Client: The target is a CENP-V/GFA domain-containing protein from Hyphomicrobiales.

Target sequence: MVREVHGSCHCGAVKITVTRPPADVTECHCTICRRYAGLWAYYPVKDVSLTGPTEVYIWGRKYLEYHRCSNCGCVMAWLPRGEYPECGVNVRMLDFDINSVKLIVEEDASV

Starting nanobody, numbered sequentially along the chain: DVQLVESGGGLVQPGGSLRLSCAASESISKFNRMAWYRQGPGEQRELVAVINLSGRTIYADSVKGRFTISRDNAKNMVYLLMSNLRPEDTAVYYCNRAFKEPWGQGTQVTVSS

A model of the two together, with the target as the first chain:
């Protein structure tokens, strides 16, 4: 039985749910992610529910939308634009012990 | 920019096998997710397989059990072993680091009798 994991931004206005716990956590060092300090788990888009008022940041080649709470600013997830089937969830926003799984450091600074 | 060069494509009969190779211009040990994509005639580019630094893999349903992705970080190589090939596998195959520009030119795989 696969257990959902729930989360939210700090103020609670934006909720996020994933269909299963993260298997690992990625620390991305691209120029956007090093500023957001996000820790990512990757899921098929269909396996992630993001609800509540968000604002979006789009940069560069405009492949991704970074969604943040419109009230408190917490960066919740990035969602792909177009046909790419996966998204990244900021595990810091989930009710999940980040230290329970492996941390993968990605050294690629490219956006 | 990282440059990725795909090779190993060709003409093969149904049921045959091919091994695709992807040579990187930089160490791939710094890229978490490496992937193969393919694009058939008149189609959009689709994900075929992904491998991350811990060795975890994901496959498209259409290739599960037939294709194997692997990476050799010491040689800066990513591979796709394709077996039991079908005409539907005919496409240009691309190696990429999680759907980022630039794309290589790809390698053509044609499955035909």
């Amino acid at each position: 039985m696969v257990r959902e994991v729930h989360g939210s931004c700090h103020c609670g206005a934006v909720k996020i749910t994933v269909t299963r716990p993260p298997a690992d956590v990625t620390e991305c060092h691209c120029t956007i992610c090093r500023r957001y300090a996000g820790l990512w788990a990757y899921y098929p888009v269909k396996d992630v529910s993001l609800t509540g008022p968000t604002e979006v940041y789009i940069w560069g080649r405009k492949y991704l939308e970074y969604h943040r709470c419109s009230n408190c600013g917490c960066v919740m997830a990035w969602l792909p634009r177009g046909e790419y089937p996966e998204c990244g969830v900021n595990v810091r926003m989930l009710d999940f012990d980040i230290n329970s799984v492996k941390l993968i450091v990605e050294e690629d600074a490219s956006v | 920019d990282v440059q990725l060069v795909e090779s190993g494509g060709g003409l093969v009969q149904p049921g045959g096998s091919l091994r695709l190779s992807c040579a990187a211009s930089e160490s791939i040990s710094k890229f978490n997710r490496m992937a193969w994509y393919r694009q058939g005639p008149g189609e959009q580019r689709e994900l075929v397989a992904v491998i991350n630094l811990s060795g975890r893999t994901i496959y498209a349903d259409s290739v599960k059990g037939r294709f194997t992705i692997s990476r050799d970080n010491a040689k800066n190589m990513v591979y796709l072993l394709m077996s039991n090939l079908r005409p539907e596998d005919t496409a240009v195959y691309y190696c990429n680091r999680a759907f980022k520009e630039p794309w290589g030119q790809g390698t053509q795989v044609t499955v035909s009798s």

Consultant: All structures and outcomes here are computed, with each verdict coming from a prediction model's interface score rather than an experiment.

Client: What does Arg97Asn/Phe99Ile do in the nanobody's CDR3?

Consultant: The calculation disfavors it. Neither the start nor this variant settles into a reliable pose, so contacts cannot explain the difference. The start remains the running best.

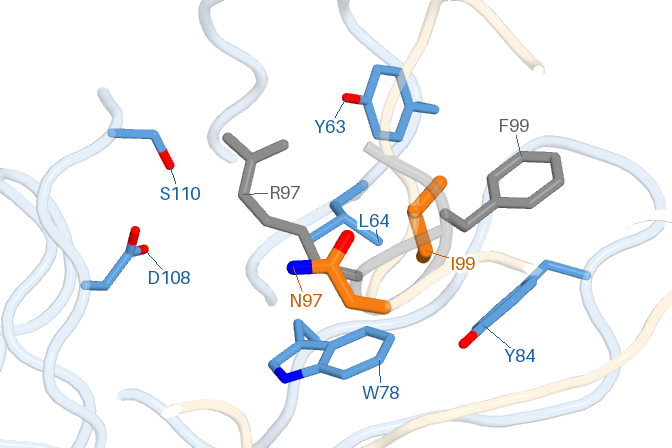
Arg97Asn/Phe99Ile near target Tyr63, Trp78 and Asp108, with old side chains gray, new ones orange and target residues blue. Only one of the repeated predictions is pictured each time, with dashes for its possible hydrogen bonds; the text goes by what most predictions agree on, which may be fewer bonds.

Client: And Lys100Tyr, in the same loop?

Consultant: Predicted binding is stronger, making this the running best. The model now places the nanobody with confidence. Tyr100 only grazes target Arg61, Tyr63, Asp108 and Ser110, which hardly accounts for the gain.

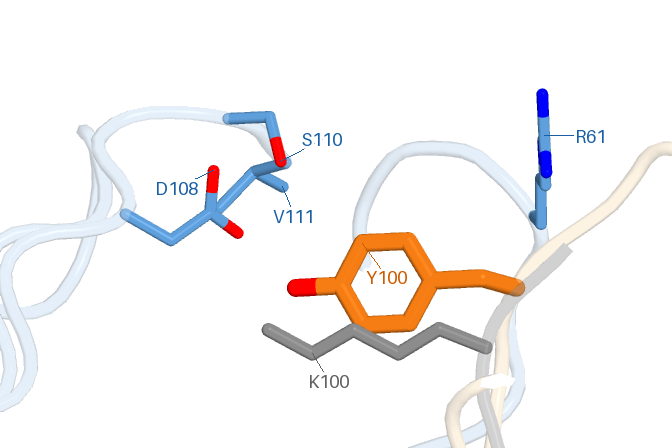
Lys100Tyr with target Arg61, Asp108, Ser110 and Val111.

Client: What about Ser54Thr/Ala98Ile?

Consultant: The score is essentially unchanged, so neither is kept. In CDR2, Ser54 hydrogen-bonds to target Asp24, whereas Thr54 rests against target Lys102 and Ile104. In CDR3, Ile98 meets target Tyr84 as alanine does. A salt bridge to target Asp108 passes from binder Arg97 to Lys30, and such trades may cancel out.

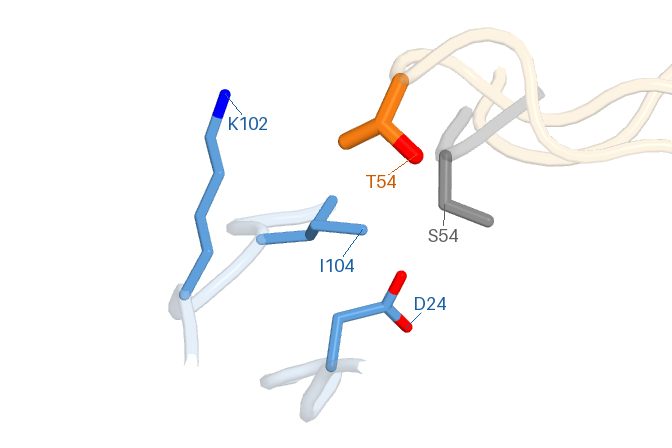
Ser54Thr with target Asp24, Lys102 and Ile104.

Client: How does Asn32Ile/Arg56Phe/Glu101Trp fare?

Consultant: It is a far poorer predicted binder, with no dependable pose. In the running best, CDR1's Asn32 makes a backbone hydrogen bond with target Glu106, CDR2's Arg56 pairs with target Glu86, and CDR3's Glu101 hydrogen-bonds to target Tyr63. Hydrophobic side chains probably suit these polar surroundings badly, though no single replacement can be blamed.

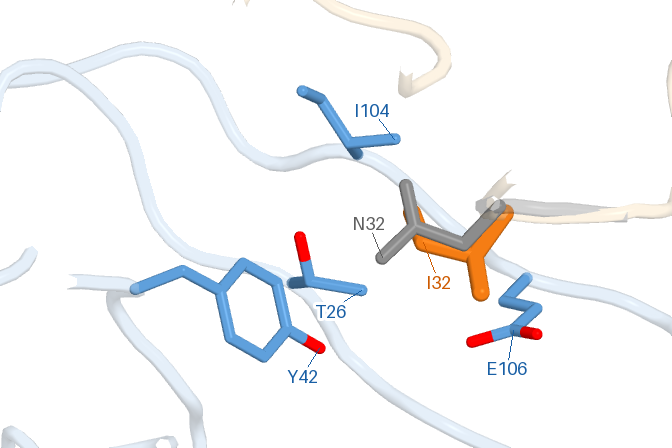
Asn32Ile laid onto the earlier design's pose, with target Thr26, Tyr42, Ile104 and Glu106.

Client: Suppose the step is Asn52Ser/Ala98Ile.

Consultant: That is superior by the score, and both carry forward. Position 52 in CDR2 has no lasting target contact either way, and position 98 stays against target Tyr84. Binder Arg33 gains packing with target Tyr42 and a hydrogen bond to Tyr84, while binder Val50 eases away from Tyr84. Isoleucine offers that ring more hydrophobic surface, but it also appears in the neutral step, so the credit belongs to the pair.

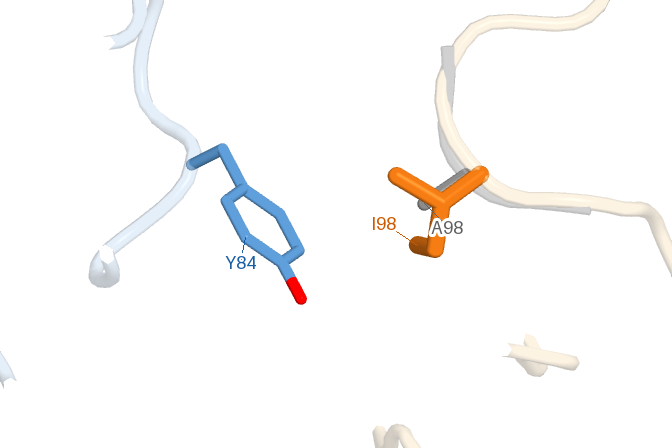
Ala98Ile beside target Tyr84.

Client: What happens with Arg56Tyr/Arg97His/Phe99Leu?

Consultant: Predicted binding is much weaker, and the placement becomes uncertain. The two arginines form salt bridges with target Glu86 and Asp108 respectively, while Phe99 nestles among target Tyr63, Leu64, Trp78 and Tyr84. Giving up both charges and the aromatic ring plausibly removes several anchors at once.

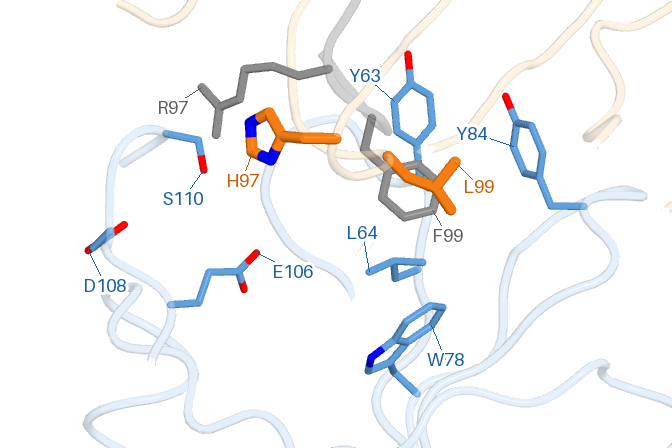
Phe99Leu and Arg97His with target Tyr63, Leu64, Trp78, Tyr84 and Asp108.

Client: And Val50Phe/Arg56Tyr, both in CDR2?

Consultant: This is inferior by the score and has no trustworthy pose. Val50 only brushes target Tyr84, and tyrosine cannot reproduce Arg56's salt bridge to target Glu86. Either the lost charge or the added bulk could be responsible.

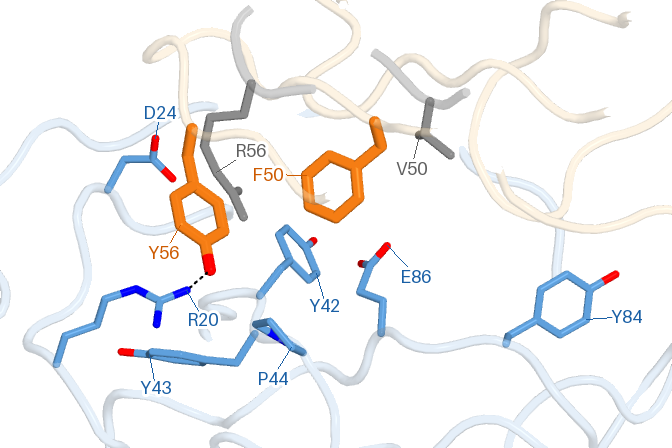
Arg56Tyr and Val50Phe near target Arg20, Tyr42, Tyr84 and Glu86.

Client: Where does Leu53Asp/Ile58Phe land?

Consultant: It is expected to be a weaker binder, although both CDR2 positions keep their partners. Asp53 lies against target Ile104 as leucine does, and Phe58 adds target Pro44 to isoleucine's contacts with Pro85 and Glu86. A charge beside hydrophobic Ile104 may be costly, but the two effects cannot be separated.

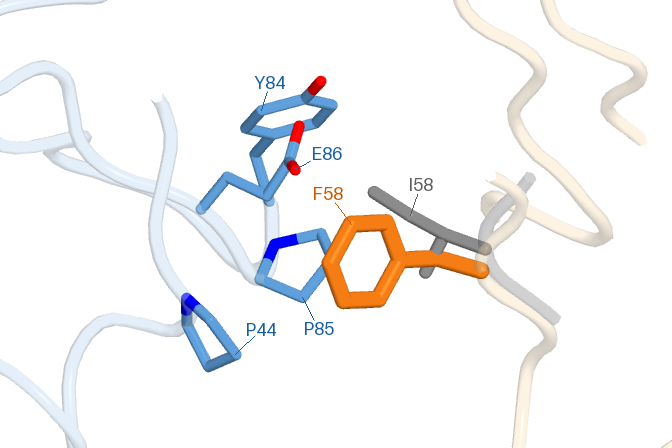
Ile58Phe with target Pro44, Tyr84, Pro85 and Glu86.

Client: What about Leu53Arg alone?

Consultant: The calculation strongly disfavors it, and no convincing pose remains. Leucine offers a nonpolar surface to Ile104, on a target strand. Together with the aspartate variant, this suggests that charge of either sign is unwelcome there.

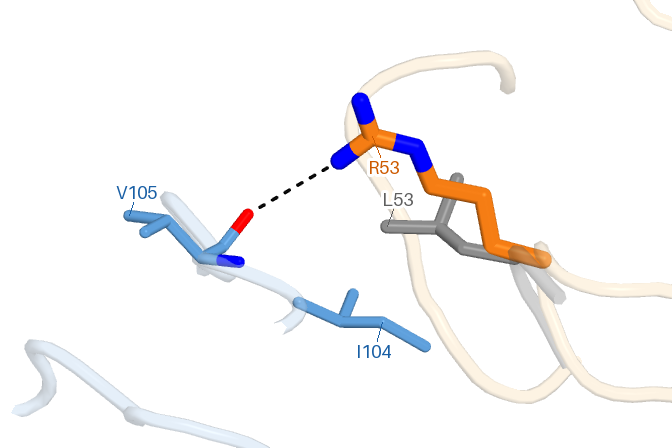
Leu53Arg beside target Ile104 and Val105.

Client: How does Lys30Val/Arg56Lys/Tyr100Lys compare?

Consultant: It is a far better predicted binder and becomes the running best. Lys100, the starting residue again, hydrogen-bonds to the backbone of target Ser110, where tyrosine merely skims target Tyr63. In CDR1, Val30 gives up lysine's contact with target Glu107 and lightly touches Ile104 to Glu106. Lys56 loses the bridge to target Glu86 and approaches the like-charged target Arg20.

Meanwhile, binder Asn32 gains a hydrogen bond to target Asp24 and packing with Tyr42 and Ile104. The gain may reflect this broader resettling, and no one replacement can claim it.

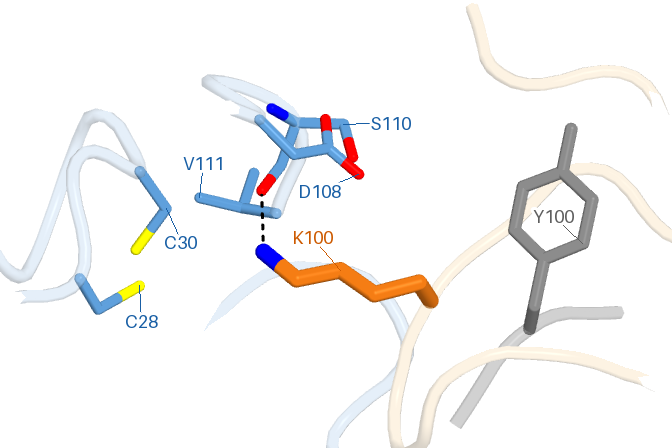
Tyr100Lys with target Cys28, Cys30, Asp108, Ser110 and Val111.

Client: What does Phe31Leu/Lys56Met do?

Consultant: Predicted binding is much weaker. In CDR1, Phe31 lies against target Asp108, but leucine finds no stable partner. Met56 removes the like-charge pairing with target Arg20, yet makes only glancing contacts. Binder Asn32 also loses its hydrogen bonds to target Asp24 and Glu106, so a loosened CDR1 may outweigh any electrostatic relief.

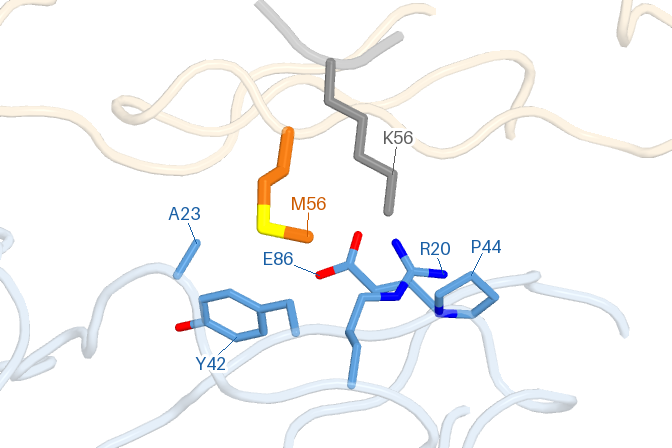
Lys56Met with target Arg20, Ala23, Tyr42 and Glu86.

Client: And Phe99Tyr?

Consultant: It is far inferior by the score, and the model can no longer place it reliably. The only addition is a hydroxyl, on a ring surrounded by target Tyr63, Leu64, Trp78 and Tyr84. That largely hydrophobic pocket probably lacks either the room or a hydrogen-bond partner for it.

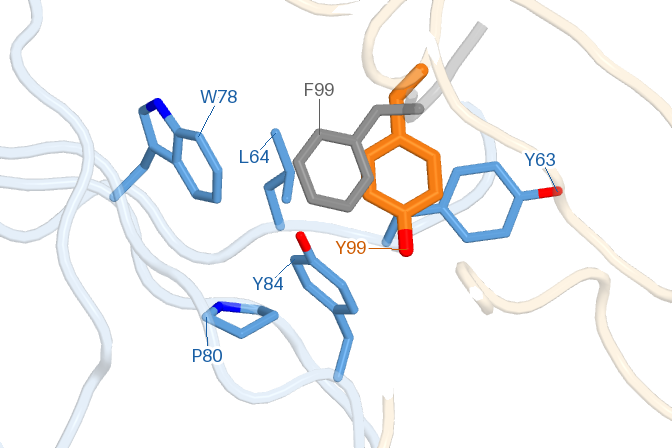
Phe99Tyr among target Tyr63, Leu64, Trp78, Pro80 and Tyr84.

Client: What comes of Ile98Gly/Glu101Asp?

Consultant: The pair is heavily disfavored by the calculation, leaving no clear pose. Ile98 sits against target Tyr42 and Tyr84, while Glu101 forms a salt bridge with target Arg61 and a hydrogen bond with Tyr63. Glycine removes the packing and may loosen CDR3, and the shorter aspartate may not reach its partners.

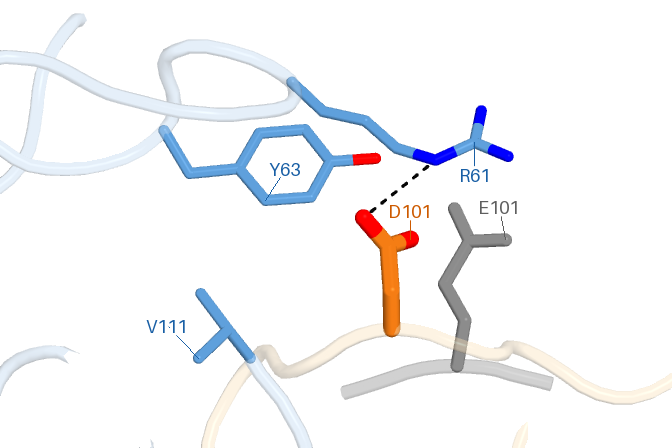
Glu101Asp with target Arg61, Tyr63 and Val111.

Client: How about Leu53Ile/Arg97Ala/Phe99Trp?

Consultant: This is expected to be a much weaker binder, and its pose is unresolved. Alanine cannot make Arg97's bonds to target Asp108 and Ser110. Tryptophan may overfill Phe99's pocket, and isoleucine changes the shape presented to target Ile104. Any of these could contribute.

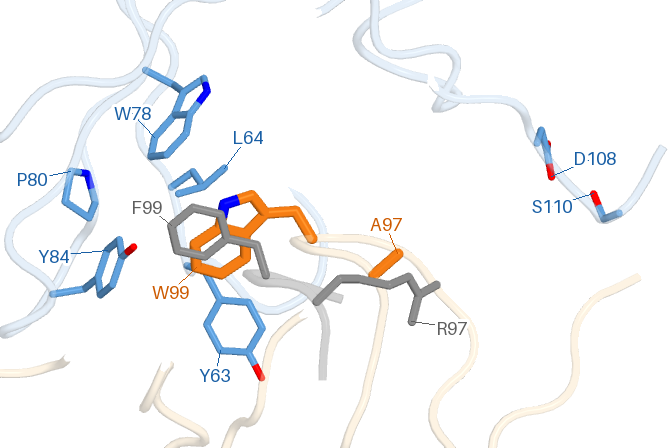
Phe99Trp and Arg97Ala with target Tyr63, Trp78, Tyr84, Asp108 and Ser110.

Client: What is the verdict on Val30Lys/Ile98Gly?

Consultant: It is a far poorer predicted binder, also without a settled pose. Val30 has only faint contact with target Ile104 to Glu106, whereas Ile98 engages target Tyr42 and Tyr84. Glycine appears in both this and an earlier steep drop, making it the likelier cause, though it is never tested alone.

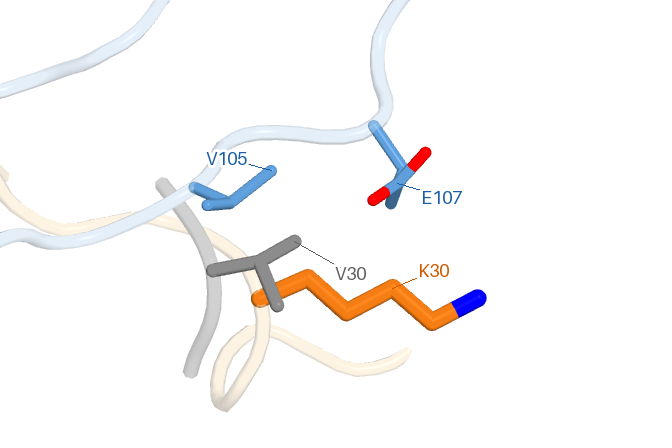
Val30Lys with target Val105 and Glu107.

Client: And Arg33Pro, in CDR1?

Consultant: Predicted binding is far weaker, with no credible placement. Arg33 lies against target Tyr42 and forms a salt bridge with Glu86, both on strands. Proline has neither the reach nor the charge, and it may also distort the binder's backbone.

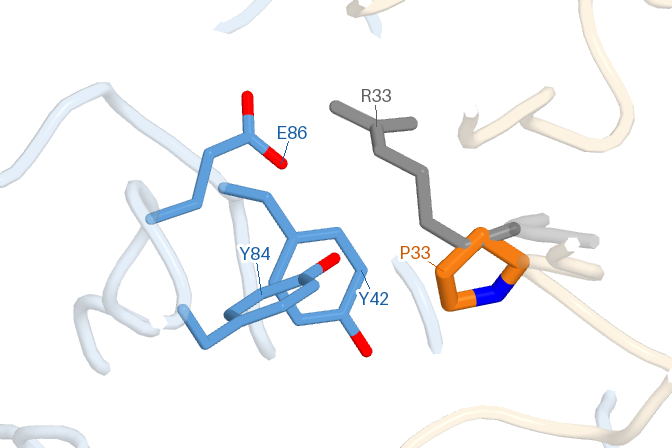
Arg33Pro with target Tyr42, Tyr84 and Glu86.

Client: What about Val30Lys/Ser54Thr?

Consultant: The calculation favors it, and it becomes the running best. Lys30 regains contact with target Glu107, and Thr54 lightly meets target Asp24 and Ile104, where serine has no regular partner. Binder Lys100 adds a salt bridge to target Asp108, and framework Leu47 reaches target Pro85. These gains seem to outweigh binder Asn32 leaving target Asp24 and Tyr42, and binder Leu53 leaving Ile104. Neither replacement is isolated, but Lys30 is evidently tolerated.

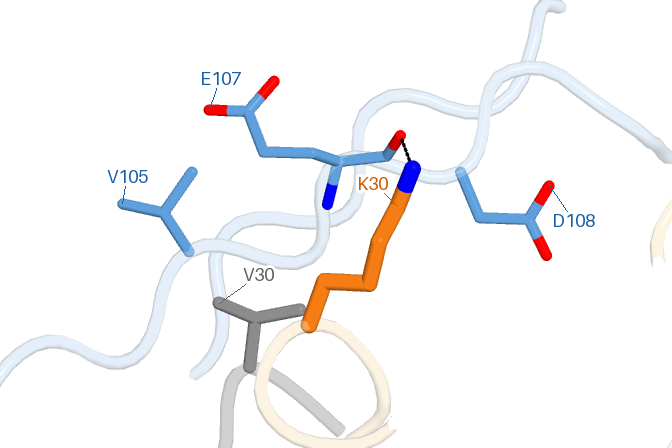
Val30Lys with target Val105, Glu107 and Asp108.

Client: How does Ile58Trp/Phe99Met do?

Consultant: It is much inferior by the score. Met99 keeps target Tyr63 and Leu64 but loses phenylalanine's contacts with Trp78, Pro80 and Tyr84. Trp58 holds on to target Pro85 while trading Glu86 for Glu83 and Tyr84. Binder Arg97 and Lys100 both lose hydrogen bonds to target Ser110. An underfilled pocket is a plausible cause, though the bulky tryptophan may also shift the binder.

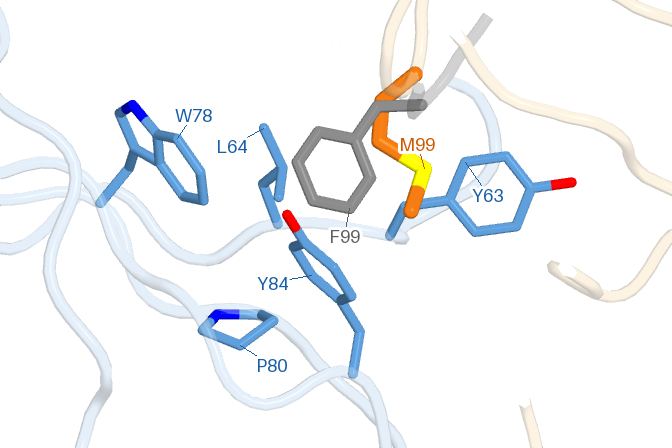
Phe99Met among target Tyr63, Leu64, Trp78, Pro80 and Tyr84.

Client: And Lys30Thr/Phe31Lys?

Consultant: Predicted binding is much weaker. Thr30 stays against target Glu107 and adds a backbone-to-backbone hydrogen bond, while Lys31 bonds to the same residue's backbone. However, Phe31's packing against target Asp108 disappears, and binder Phe99 loses target Pro80. The new bonds apparently do not make up for the lost packing.

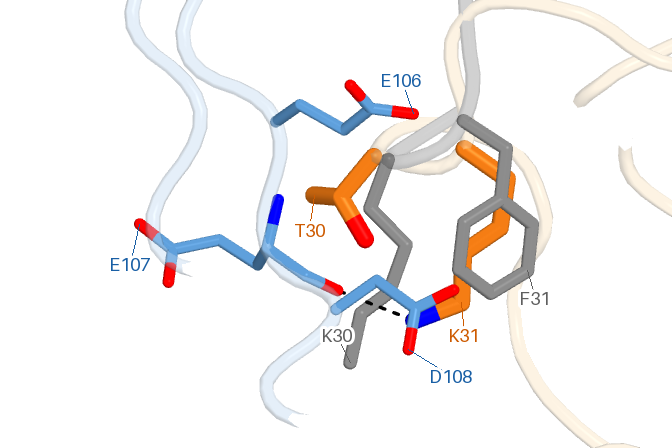
Lys30Thr and Phe31Lys with target Glu106, Glu107 and Asp108.

Client: Which design is best overall?

Consultant: The one from the Val30Lys/Ser54Thr step, a far better predicted binder than the start, with a confidently modelled interface. Positions 30 and 100 are back to lysine, so the net change is Asn52Ser/Ser54Thr/Arg56Lys/Ala98Ile.

Its sequence: DVQLVESGGGLVQPGGSLRLSCAASESISKFNRMAWYRQGPGEQRELVAVISLTGKTIYADSVKGRFTISRDNAKNMVYLLMSNLRPEDTAVYYCNRIFKEPWGQGTQVTVSS

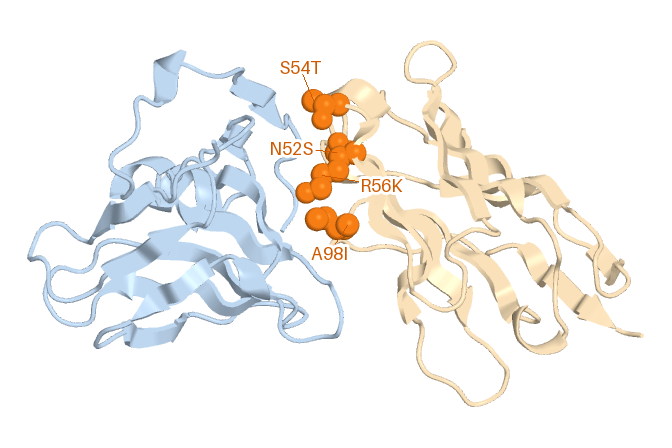
The whole final complex, with the target pale blue, the binder pale orange and side chains that differ from the start as orange spheres.

Client: So what does this target want from a binder?

Consultant: The predictions favor phenylalanine at binder position 99, in the pocket formed by target Tyr63, Leu64, Trp78, Pro80 and Tyr84. Every variant replacing it falls behind, including tyrosine alone. Hydrophobic Leu47, Val50 and Ile98 on the binder cover target Tyr84, while binder Ile58 lies against target Pro85 and Glu86.

Around that core, they favor complementary charges: binder Arg97 and Lys100 for target Asp108, binder Arg33 and Lys56 for target Glu86, and binder Glu101 for target Arg61. In CDR1, they favor Phe31 against target Asp108 and polar Asn32, which hydrogen-bonds with target Thr26 and Glu106.

The calculations argue against proline at binder position 33 and arginine at 53. With less certainty, because these come in combinations, they also disfavor aspartate at 53, glycine at 98, aromatics at 50 or 58, and losing the positive charge at 56 or 97.